Engineer: How does a binder fit a site where greasy side chains lie among acidic groups and exposed loop backbone? The target is dihydrofolate reductase from Gammaproteobacteria, and the binder is a nanobody, numbered sequentially rather than by an antibody scheme.

Target: MKCSCFIATSVDGYIATADDSVEWLTTSGKQGVDLGVNADMGFNYYLDTVDCMIMGRKCLEKLASFKLSAEQWPYRDLRIIALTSSLSQVPEGLPAPIELHSGDIQLLVKQLEQDGFKHAYIDGGATITGFLNKQLLNEITTTQAPILLGSGKPLFGLMSKSVAVVNPRAIVYDNDFVQISYTLSYHHN

Starting nanobody: QVQLVQSGGGLVQAGGSLRLSCAASVRFTPNMILGWYRQAPGKQRELVADITSTGNTNYADSGKGRFTISRDNAKNTVYLQMNRLKPEDTAVYYCHALSVGFLALDAWGQGTQVTVSS

In silico complex, binder last:
């Protein structure tokens, strides 16, 4: 099964401020630029390529805090698994079914593959780092907002070793956002 | 990225009508939810109505049957038509754009005073 991430960062590699704010995503970049059909920066096309989603507990709790209706739900009808050892029940405020998983992520990926899933969307910095450390992540797409945060929550946490990346693709948007994709190579670190 | 510029509002007698407008500086995305909220003095900001990119609407009970939200995708503009206005509709009205998940957006318009005199 292919596992990939699609996530926004600052130029200097942060996904949030220290207090978990992402307001810099809306306040950075050129104002008033109409990206037209690219207004979602390829996210809907990416969602067409995935058939399940795996996220961390903090991502799940953030989603629940919005109290979204089913019409407001951004993840279509994807099967969603949240990784947690601390939650026994799904938080209130979610309009879609969520499954909790507290076990081995390698076993989870094998189970999803046996169930016929082909491409998982991995979200959250800690979850992405965990997949990297198990050599389960196949592709990274980062969308860089044109800001240096200087500090905050890094996309990648503590990794057991460096991982090479290959096959770059880059898109520069008219509002100064830059999207870069890589394939991960685990053979020659 | 998204700029929301409001127009409309003002003073109106009870039973009258007003139309609020909110223009986005960019094209709406498929995940963007547009809405109107209001805040009366001493109260919390509350939802009045919202509309999805597919045209699905949701109304708070306070304005249901009197208020109509609509959008003009060609102008990137959302409207709130308020009919049969009552003094209790007096508030500052805000437009709101929300997108969650990738490239989260939580943007507010500047606010517009609506005052309904008896």
């Amino acid at each position: 099964m292919k596992c990939s991430c699609f996530i926004a960062t600052s130029v200097d590699g942060y996904i949030a401020t220290a207090d978990d704010s992402v307001e810099w995503l809306t306040t950075s970049g050129k104002q008033g630029v109409d990206l037209g059909v690219n207004a979602d920066m390829g996210f809907n096309y990416y969602l067409d390529t995935v058939d399940c989603m795996i996220m961390g507990r903090k991502c799940l709790e953030k989603l629940a805090s919005f109290k979204l209706s089913a019409e407001q739900w951004p993840y279509r009808d994807l099967r969603i698994i949240a990784l947690t050892s601390s939650l026994s029940q799904v938080p209130e405020g979610l309009p879609a079914p969520i499954e909790l998983h507290s076990g081995d992520i390698q076993l989870l990926v094998k189970q999803l593959e046996q169930d016929g899933f082909k491409h998982a969307y991995i979200d959250g910095g800690a979850t992405i780092t965990g997949f990297l450390n198990k050599q389960l992540l196949n592709e990274i797409t980062t969308t860089q907002a044109p800001i240096l945060l200087g500090s905050g929550k890094p996309l990648f946490g503590l990794m057991s070793k460096s991982v090479a990346v290959v096959n770059p693709r880059a898109i520069v948007y008219d509002n100064d956002f830059v999207q870069i994709s890589y394939t991960l190579s685990y053979h020659h670190n | 990225q998204v700029q929301l510029v409001q127009s409309g509002g003002g003073l109106v007698q009870a039973g009258g009508s007003l139309r609020l407008s909110c223009a986005a500086s960019v094209r709406f995305t498929p995940n963007m939810i547009l809405g109107w909220y209001r805040q009366a003095p001493g109260k919390q900001r509350e939802l009045v109505a919202d509309i999805t990119s597919t045209g699905n609407t949701n109304y708070a009970d306070s304005g249901k049957g009197r208020f109509t939200i609509s959008r003009d995708n060609a102008k990137n503009t959302v409207y709130l038509q308020m009919n049969r206005l009552k003094p209790e509709d007096t508030a500052v009205y805000y437009c709101h754009a929300l997108s969650v998940g990738f490239l989260a957006l939580d943007a507010w318009g500047q606010g517009t005073q609506v005052t309904v005199s008896s």

Analyst: Every structure and binding effect discussed here is computed, not measured. Initially, the binder's CDR3 sets Phe102 against target strand residues Phe6, Ile7, Ala8 and Thr143, and Leu98 and Val100 against target Phe66. CDR1 reaches the target loop around Asp34 and Ala39.

Engineer: What does T54D/L105S do to the nanobody?

Analyst: Predicted affinity falls, so the start remains the current lead. Position 54 in CDR2 has no stable partner either way. In CDR3, Leu105 rests on target Thr26, which serine only grazes, and the pose shifts. Losing that nonpolar contact may be the cost.

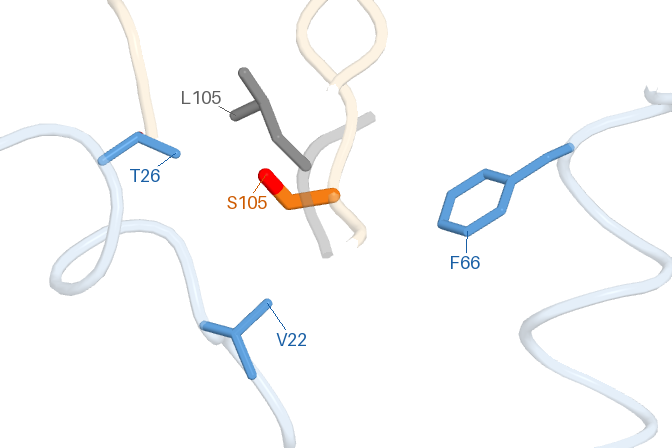
L105S near target Val22, Thr26 and Phe66, with the old binder overlaid on the new pose, the old side chain gray, the new orange and the target blue. These views use one predicted model apiece and draw its polar contacts as dashes; only those that persist from model to model count as bonds in the text.

Engineer: And P30K/V100F/G101S?

Analyst: It lowers predicted affinity. Binder Val100 originally nestles among target Phe66, Leu68 and Pro74, but the variant cannot be placed reliably, so contacts offer no explanation.

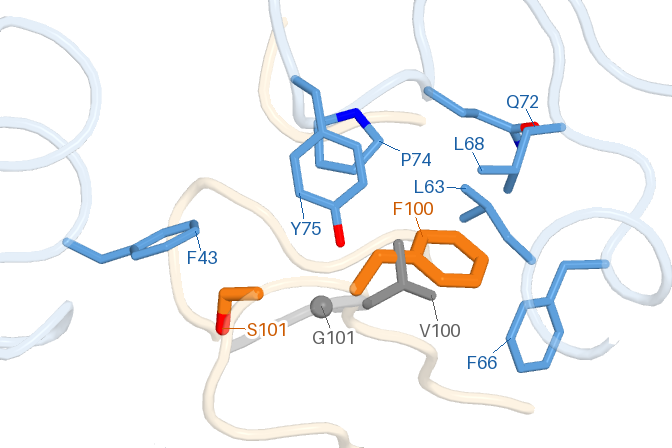
V100F/G101S with target Phe66, Leu68, Pro74 and Tyr75.

Engineer: What about F102A/L105D, both in CDR3?

Analyst: Predicted affinity falls sharply. The new pose is uncertain, but alanine removes the ring lying against the target's strands, and aspartate puts a charge where leucine meets target Thr26. Either could hurt.

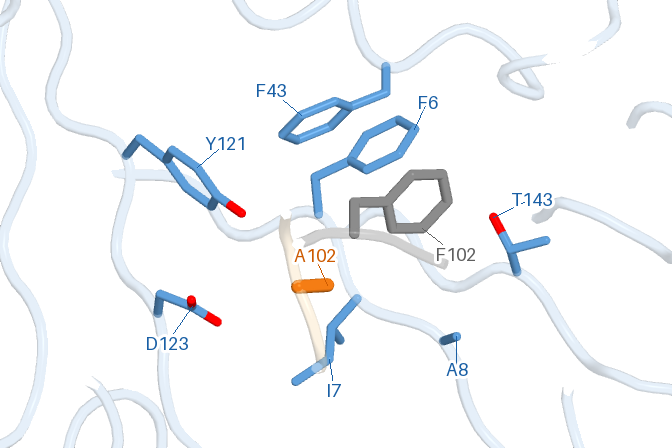
F102A with target Phe6, Ile7, Ala8, Phe43 and Thr143.

Engineer: How does T29Y/M32N fare in CDR1?

Analyst: Predicted affinity rises, making this the current lead. Binder Thr29 touches target Ala39, whereas tyrosine hydrogen-bonds to the target's Leu25 backbone and lies against its Met41. The pose shifts, and the binder's Val2 backbone bonds to target Glu23. Position 32 has no lasting contact, so tyrosine's reach is the likelier cause, though it isn't isolated.

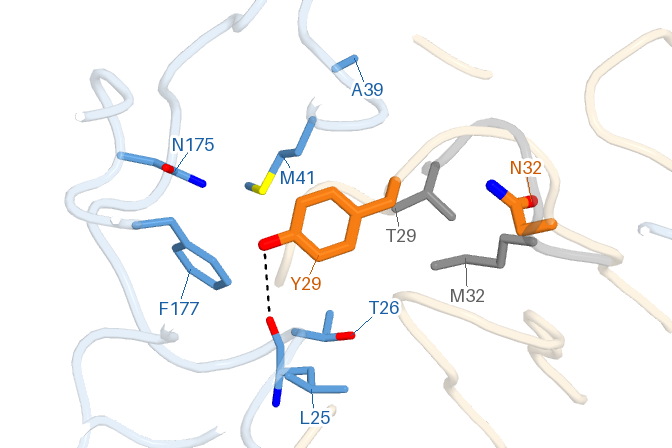
T29Y/M32N with target Leu25, Ala39 and Met41, the old binder overlaid on the new pose.

Engineer: From there, what does L105V/D106E give?

Analyst: A large fall in predicted affinity. Valine keeps leucine's contact with target Thr26, and the longer acid reaches target Phe66. Binder Tyr29 loses its hydrogen bond, but the contacts hardly explain so large a drop.

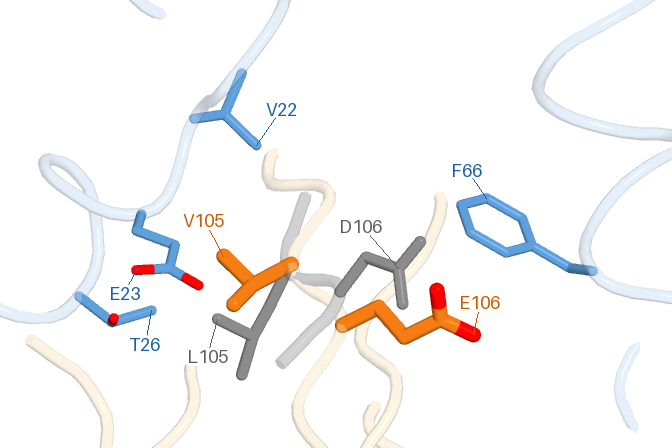
L105V/D106E with target Val22, Glu23, Thr26 and Phe66.

Engineer: And I33F/T52S/L103Y, one substitution in each CDR?

Analyst: Predicted affinity falls steeply. Binder Phe33 adds target Glu71 to isoleucine's contact with target Gln72, while Ser52 holds nothing. Binder Tyr103 presses on target Leu25, Met41 and Phe177, where leucine makes only light contact. However, binder Asp50 loses its hydrogen bond to target Gln72, and binder Tyr29 leaves target Met41. The added bulk may disturb neighbouring interactions.

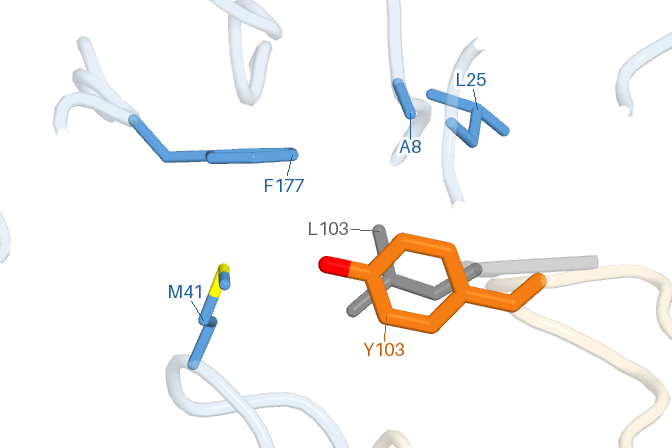
L103Y with target Ala8, Leu25, Met41 and Phe177.

Engineer: What if the step is just I33F/L103Y?

Analyst: Again predicted affinity falls far, so the loss doesn't require T52S. The rings meet target Gln72 and Leu25 respectively, but binder Asp50 and Tyr29 both lose their hydrogen bonds.

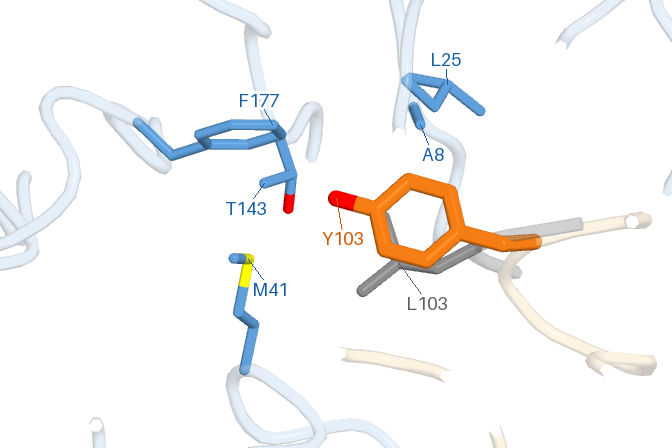
L103Y with target Leu25, Met41, Thr143 and Phe177.

Engineer: What comes of P30L/G101S/F102L?

Analyst: Predicted affinity drops heavily. Binder Leu30 gains a backbone hydrogen bond with target Ala39, and Ser101 meets target Phe43. Leucine at 102 still reaches target Phe6, Ile7 and Ala8, but loses the target's Met41, Phe43 and Thr143, suggesting an underfilled pocket.

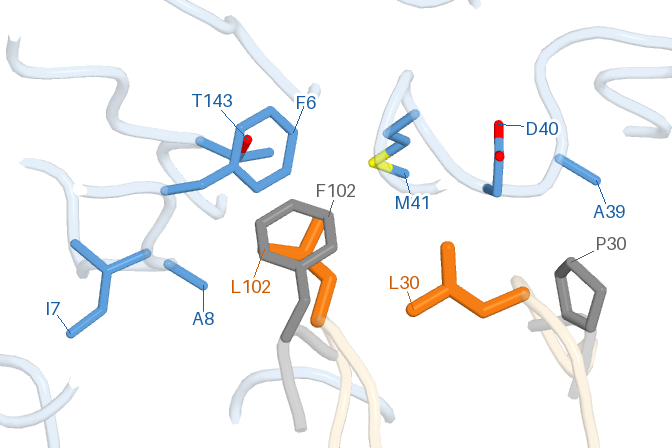
P30L/F102L with target Phe6, Ile7, Ala8, Ala39 and Asp40.

Engineer: And L98N/V100F/L105Q?

Analyst: Predicted affinity falls a long way. Binder Asn98 lets go of target Phe66, Gln105 merely brushes target Thr26, and Phe100 loses valine's contact with target Pro74 as the pose moves. Polar amides probably replace these leucines poorly.

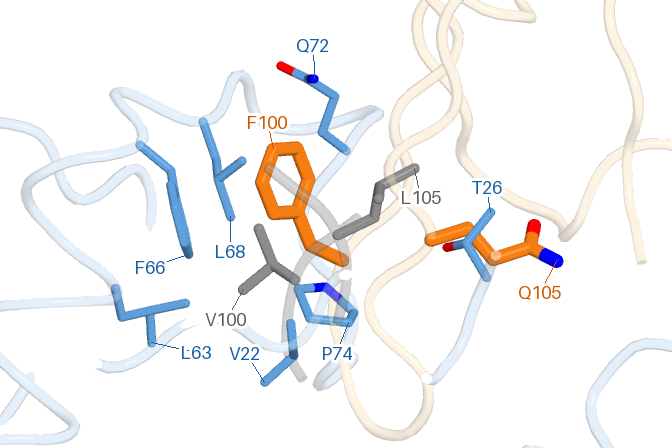
V100F/L105Q with target Thr26, Phe66, Leu68 and Pro74.

Engineer: How about N56S/L103Y/L105V?

Analyst: This brings a steep fall in predicted affinity. In CDR2, position 56 loses a faint contact with target Glu71. Binder Tyr103 meets target Leu25 and Val105 keeps target Thr26, but the pose shifts and binder Val2 and Tyr29 lose hydrogen bonds, which may contribute.

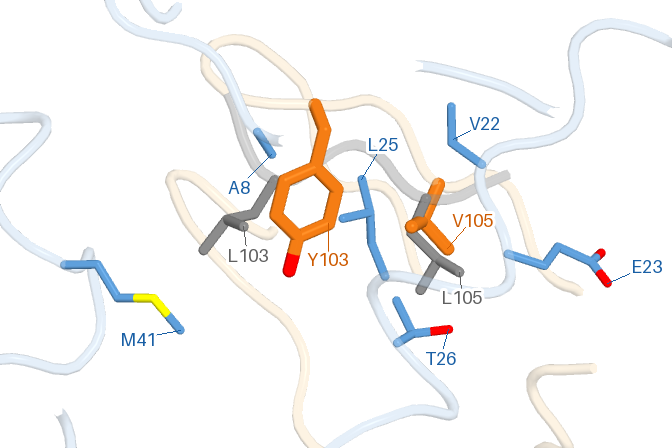
L103Y/L105V with target Val22, Leu25, Thr26 and Met41.

Engineer: What does P30G/I33F/L103Y/L105V do?

Analyst: Predicted affinity rises, and all four substitutions join the current lead. Glycine trades proline's packing against target Ala39 and Asp40 for a backbone-to-backbone hydrogen bond with that alanine. Binder Phe33 covers target Glu71 and Gln72, Tyr103 spreads across target Leu25, Thr26, Met41 and Phe177, and Val105 retains target Thr26. Binder Arg27 gains a salt bridge to target Asp34, although Tyr29 loses its bond to target Leu25.

The other three substitutions all appear in losing steps, so glycine's flexibility may let CDR1 settle in a way that accommodates them. It is never tested alone, and leucine makes the same backbone bond in a losing design.

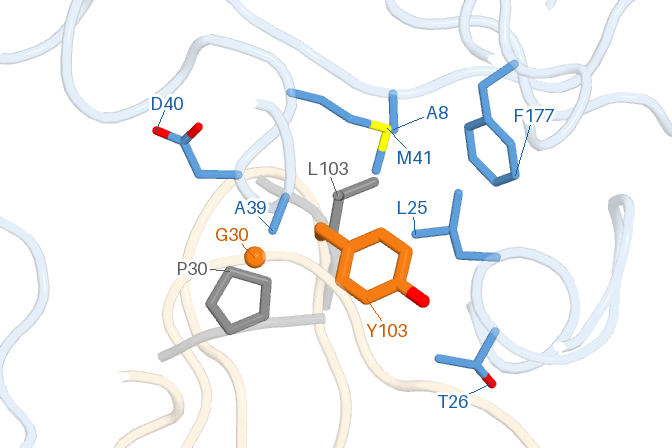
P30G/L103Y with target Leu25, Thr26, Ala39, Asp40 and Met41.

Engineer: And S99K/A104I/D106E in CDR3?

Analyst: Up goes predicted affinity, and this becomes the current lead. Binder Ala104 only skims the target around Leu25, whereas isoleucine reaches target Phe66. Binder Glu106 touches that ring as aspartate does, and position 99 stays without a partner. Binder Val105 also picks up target Val22. Extra hydrophobic contact is a plausible cause, though the substitutions aren't separated.

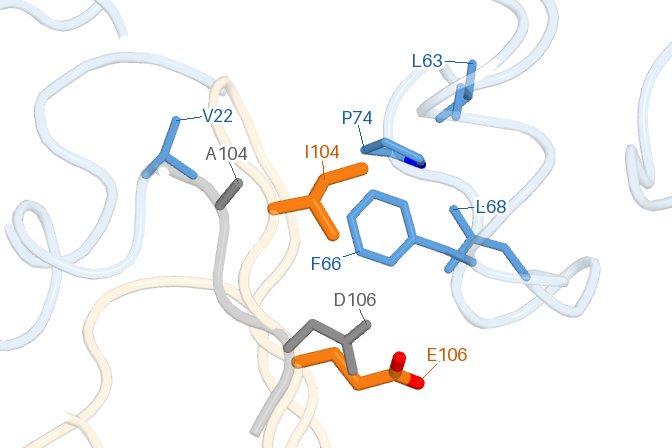
A104I/D106E with target Val22, Leu63, Phe66 and Leu68.

Engineer: What follows from Y29S/L98R/G101Y/F102M?

Analyst: Predicted affinity falls sharply. Binder Met102 keeps most of phenylalanine's partners, Tyr101 meets target Phe43, and Arg98 hydrogen-bonds to the target's Gln72 and Phe66 backbone. But binder Ser29 abandons target Val33 and Leu35 for the target's Ala39 backbone, and Arg27 loses packing on that loop. The new contacts may not repay a loosened CDR1.

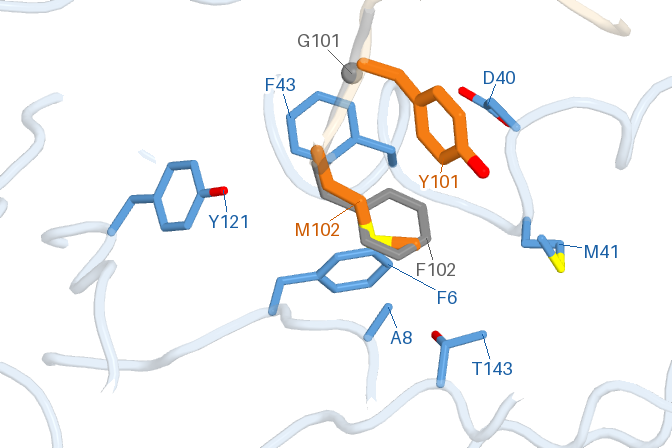
G101Y/F102M with target Phe6, Ala8, Met41, Phe43 and Thr143.

Engineer: And F28V/F33Y in CDR1?

Analyst: Predicted affinity falls. Position 28 only grazes target Thr26 either way. Binder Tyr33 keeps target Gln72 but swaps packing on target Glu71 for a bond to its backbone, while binder Arg27 slips off target Val33. Neither substitution is clearly responsible.

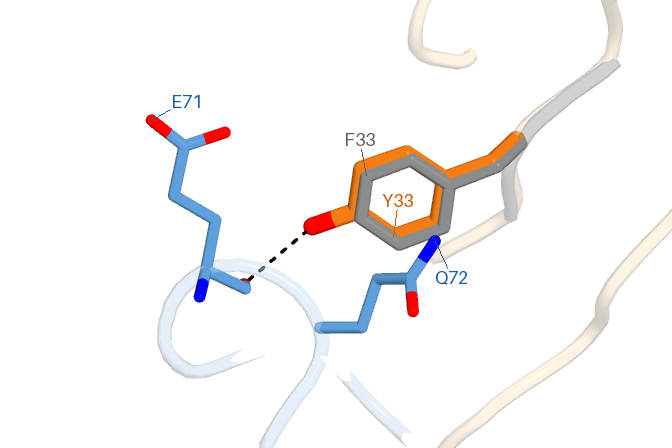
F33Y with target Glu71 and Gln72.

Engineer: What about F33A/L98F?

Analyst: The fall in predicted affinity is large. Binder Phe98 adds target Phe66 to leucine's partners, but Ala33 no longer reaches target Glu71 or Gln72. Uncovering that helix may outweigh the gain.

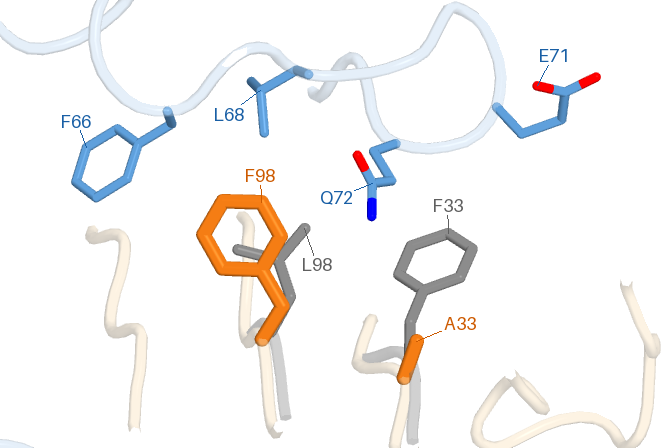
F33A/L98F with target Phe66, Leu68, Glu71 and Gln72.

Engineer: How does R27H/F33N/Y103R fare?

Analyst: Predicted affinity drops steeply. Histidine loses the salt bridge to target Asp34, and asparagine keeps target Gln72 but loses target Glu71. Binder Arg103 brings a charge against target Val22 and Leu25, probably a poor match for those hydrocarbons.

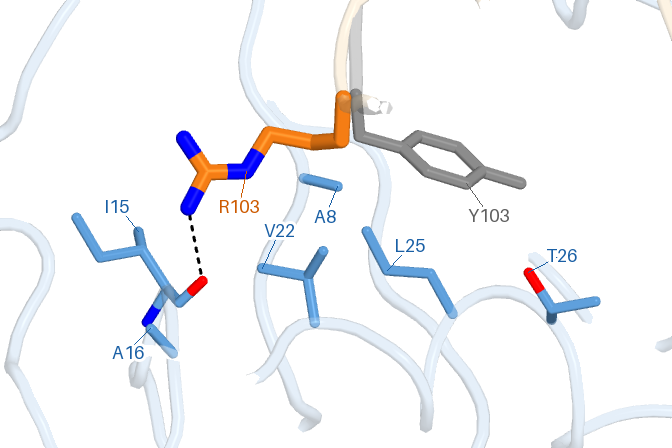
Y103R with target Ala8, Val22, Leu25 and Thr26.

Engineer: And G30K/F33L/I104G?

Analyst: Predicted affinity falls greatly, and no dependable pose emerges. The replaced residues engage target Ala39, Glu71, Gln72 and Phe66, but what their replacements do is unknown.

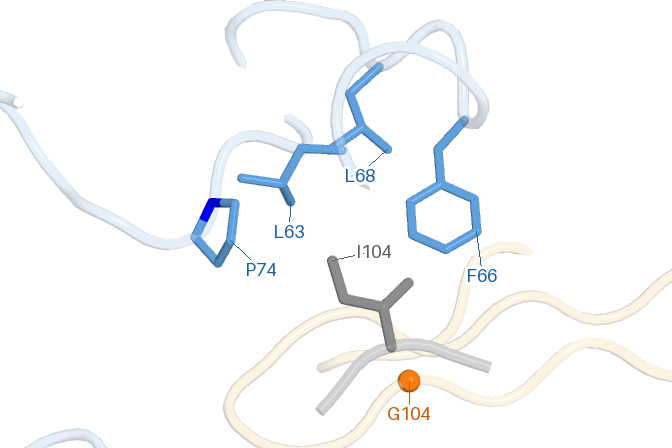
I104G with target Leu63, Phe66, Leu68 and Pro74.

Engineer: What does Y29F/F102R give?

Analyst: A sharp fall in predicted affinity. Binder Phe29 stays on the loop but lacks tyrosine's hydrogen bond to target Val33, and Gly30 loses its bond too. Binder Arg102 retains only target Phe6 and Phe43, and burying its charge there is probably costly.

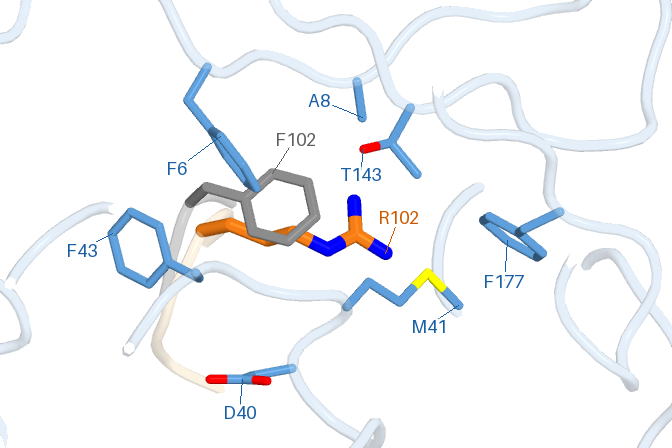
F102R with target Phe6, Ala8, Met41, Phe43 and Thr143.

Engineer: Which design comes out best overall?

Analyst: The one combining T29Y/M32N, P30G/I33F/L103Y/L105V and S99K/A104I/D106E. Its predicted affinity is far above the start's, and its interface is modelled with confidence.

Final nanobody: QVQLVQSGGGLVQAGGSLRLSCAASVRFYGNNFLGWYRQAPGKQRELVADITSTGNTNYADSGKGRFTISRDNAKNTVYLQMNRLKPEDTAVYYCHALKVGFYIVEAWGQGTQVTVSS

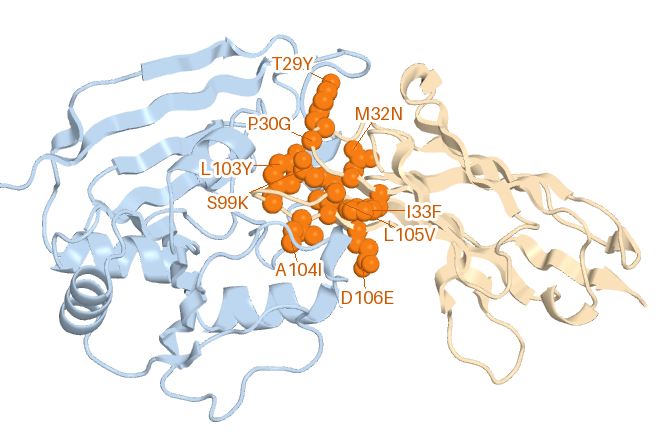
The whole final complex, with the target pale blue, the binder pale orange and side chains that differ from the start as orange spheres.

Engineer: So what does this target want from a binder?

Analyst: The predictions favor a largely hydrophobic CDR3: Phe102 in the pocket by target Phe6 and Phe43, aliphatic residues at 98, 100 and 104 around target Phe66, Leu68 and Pro74, and Tyr103 and Val105 by target Leu25 and Thr26. In CDR1, they favor Arg27 opposite target Asp34, Tyr29 and Gly30 bonding to the target's loop backbone, and Phe33 over target Glu71 and Gln72. The rings at 33 and 103 are part of a gain only alongside Gly30 and Val105.

They disfavor designs that shrink or charge position 102, put polar residues at 98 or 105, or strip the ring from 33 once it is established. Because the substitutions come in groups, these preferences are inferences, and an added contact needs weighing against what it displaces elsewhere.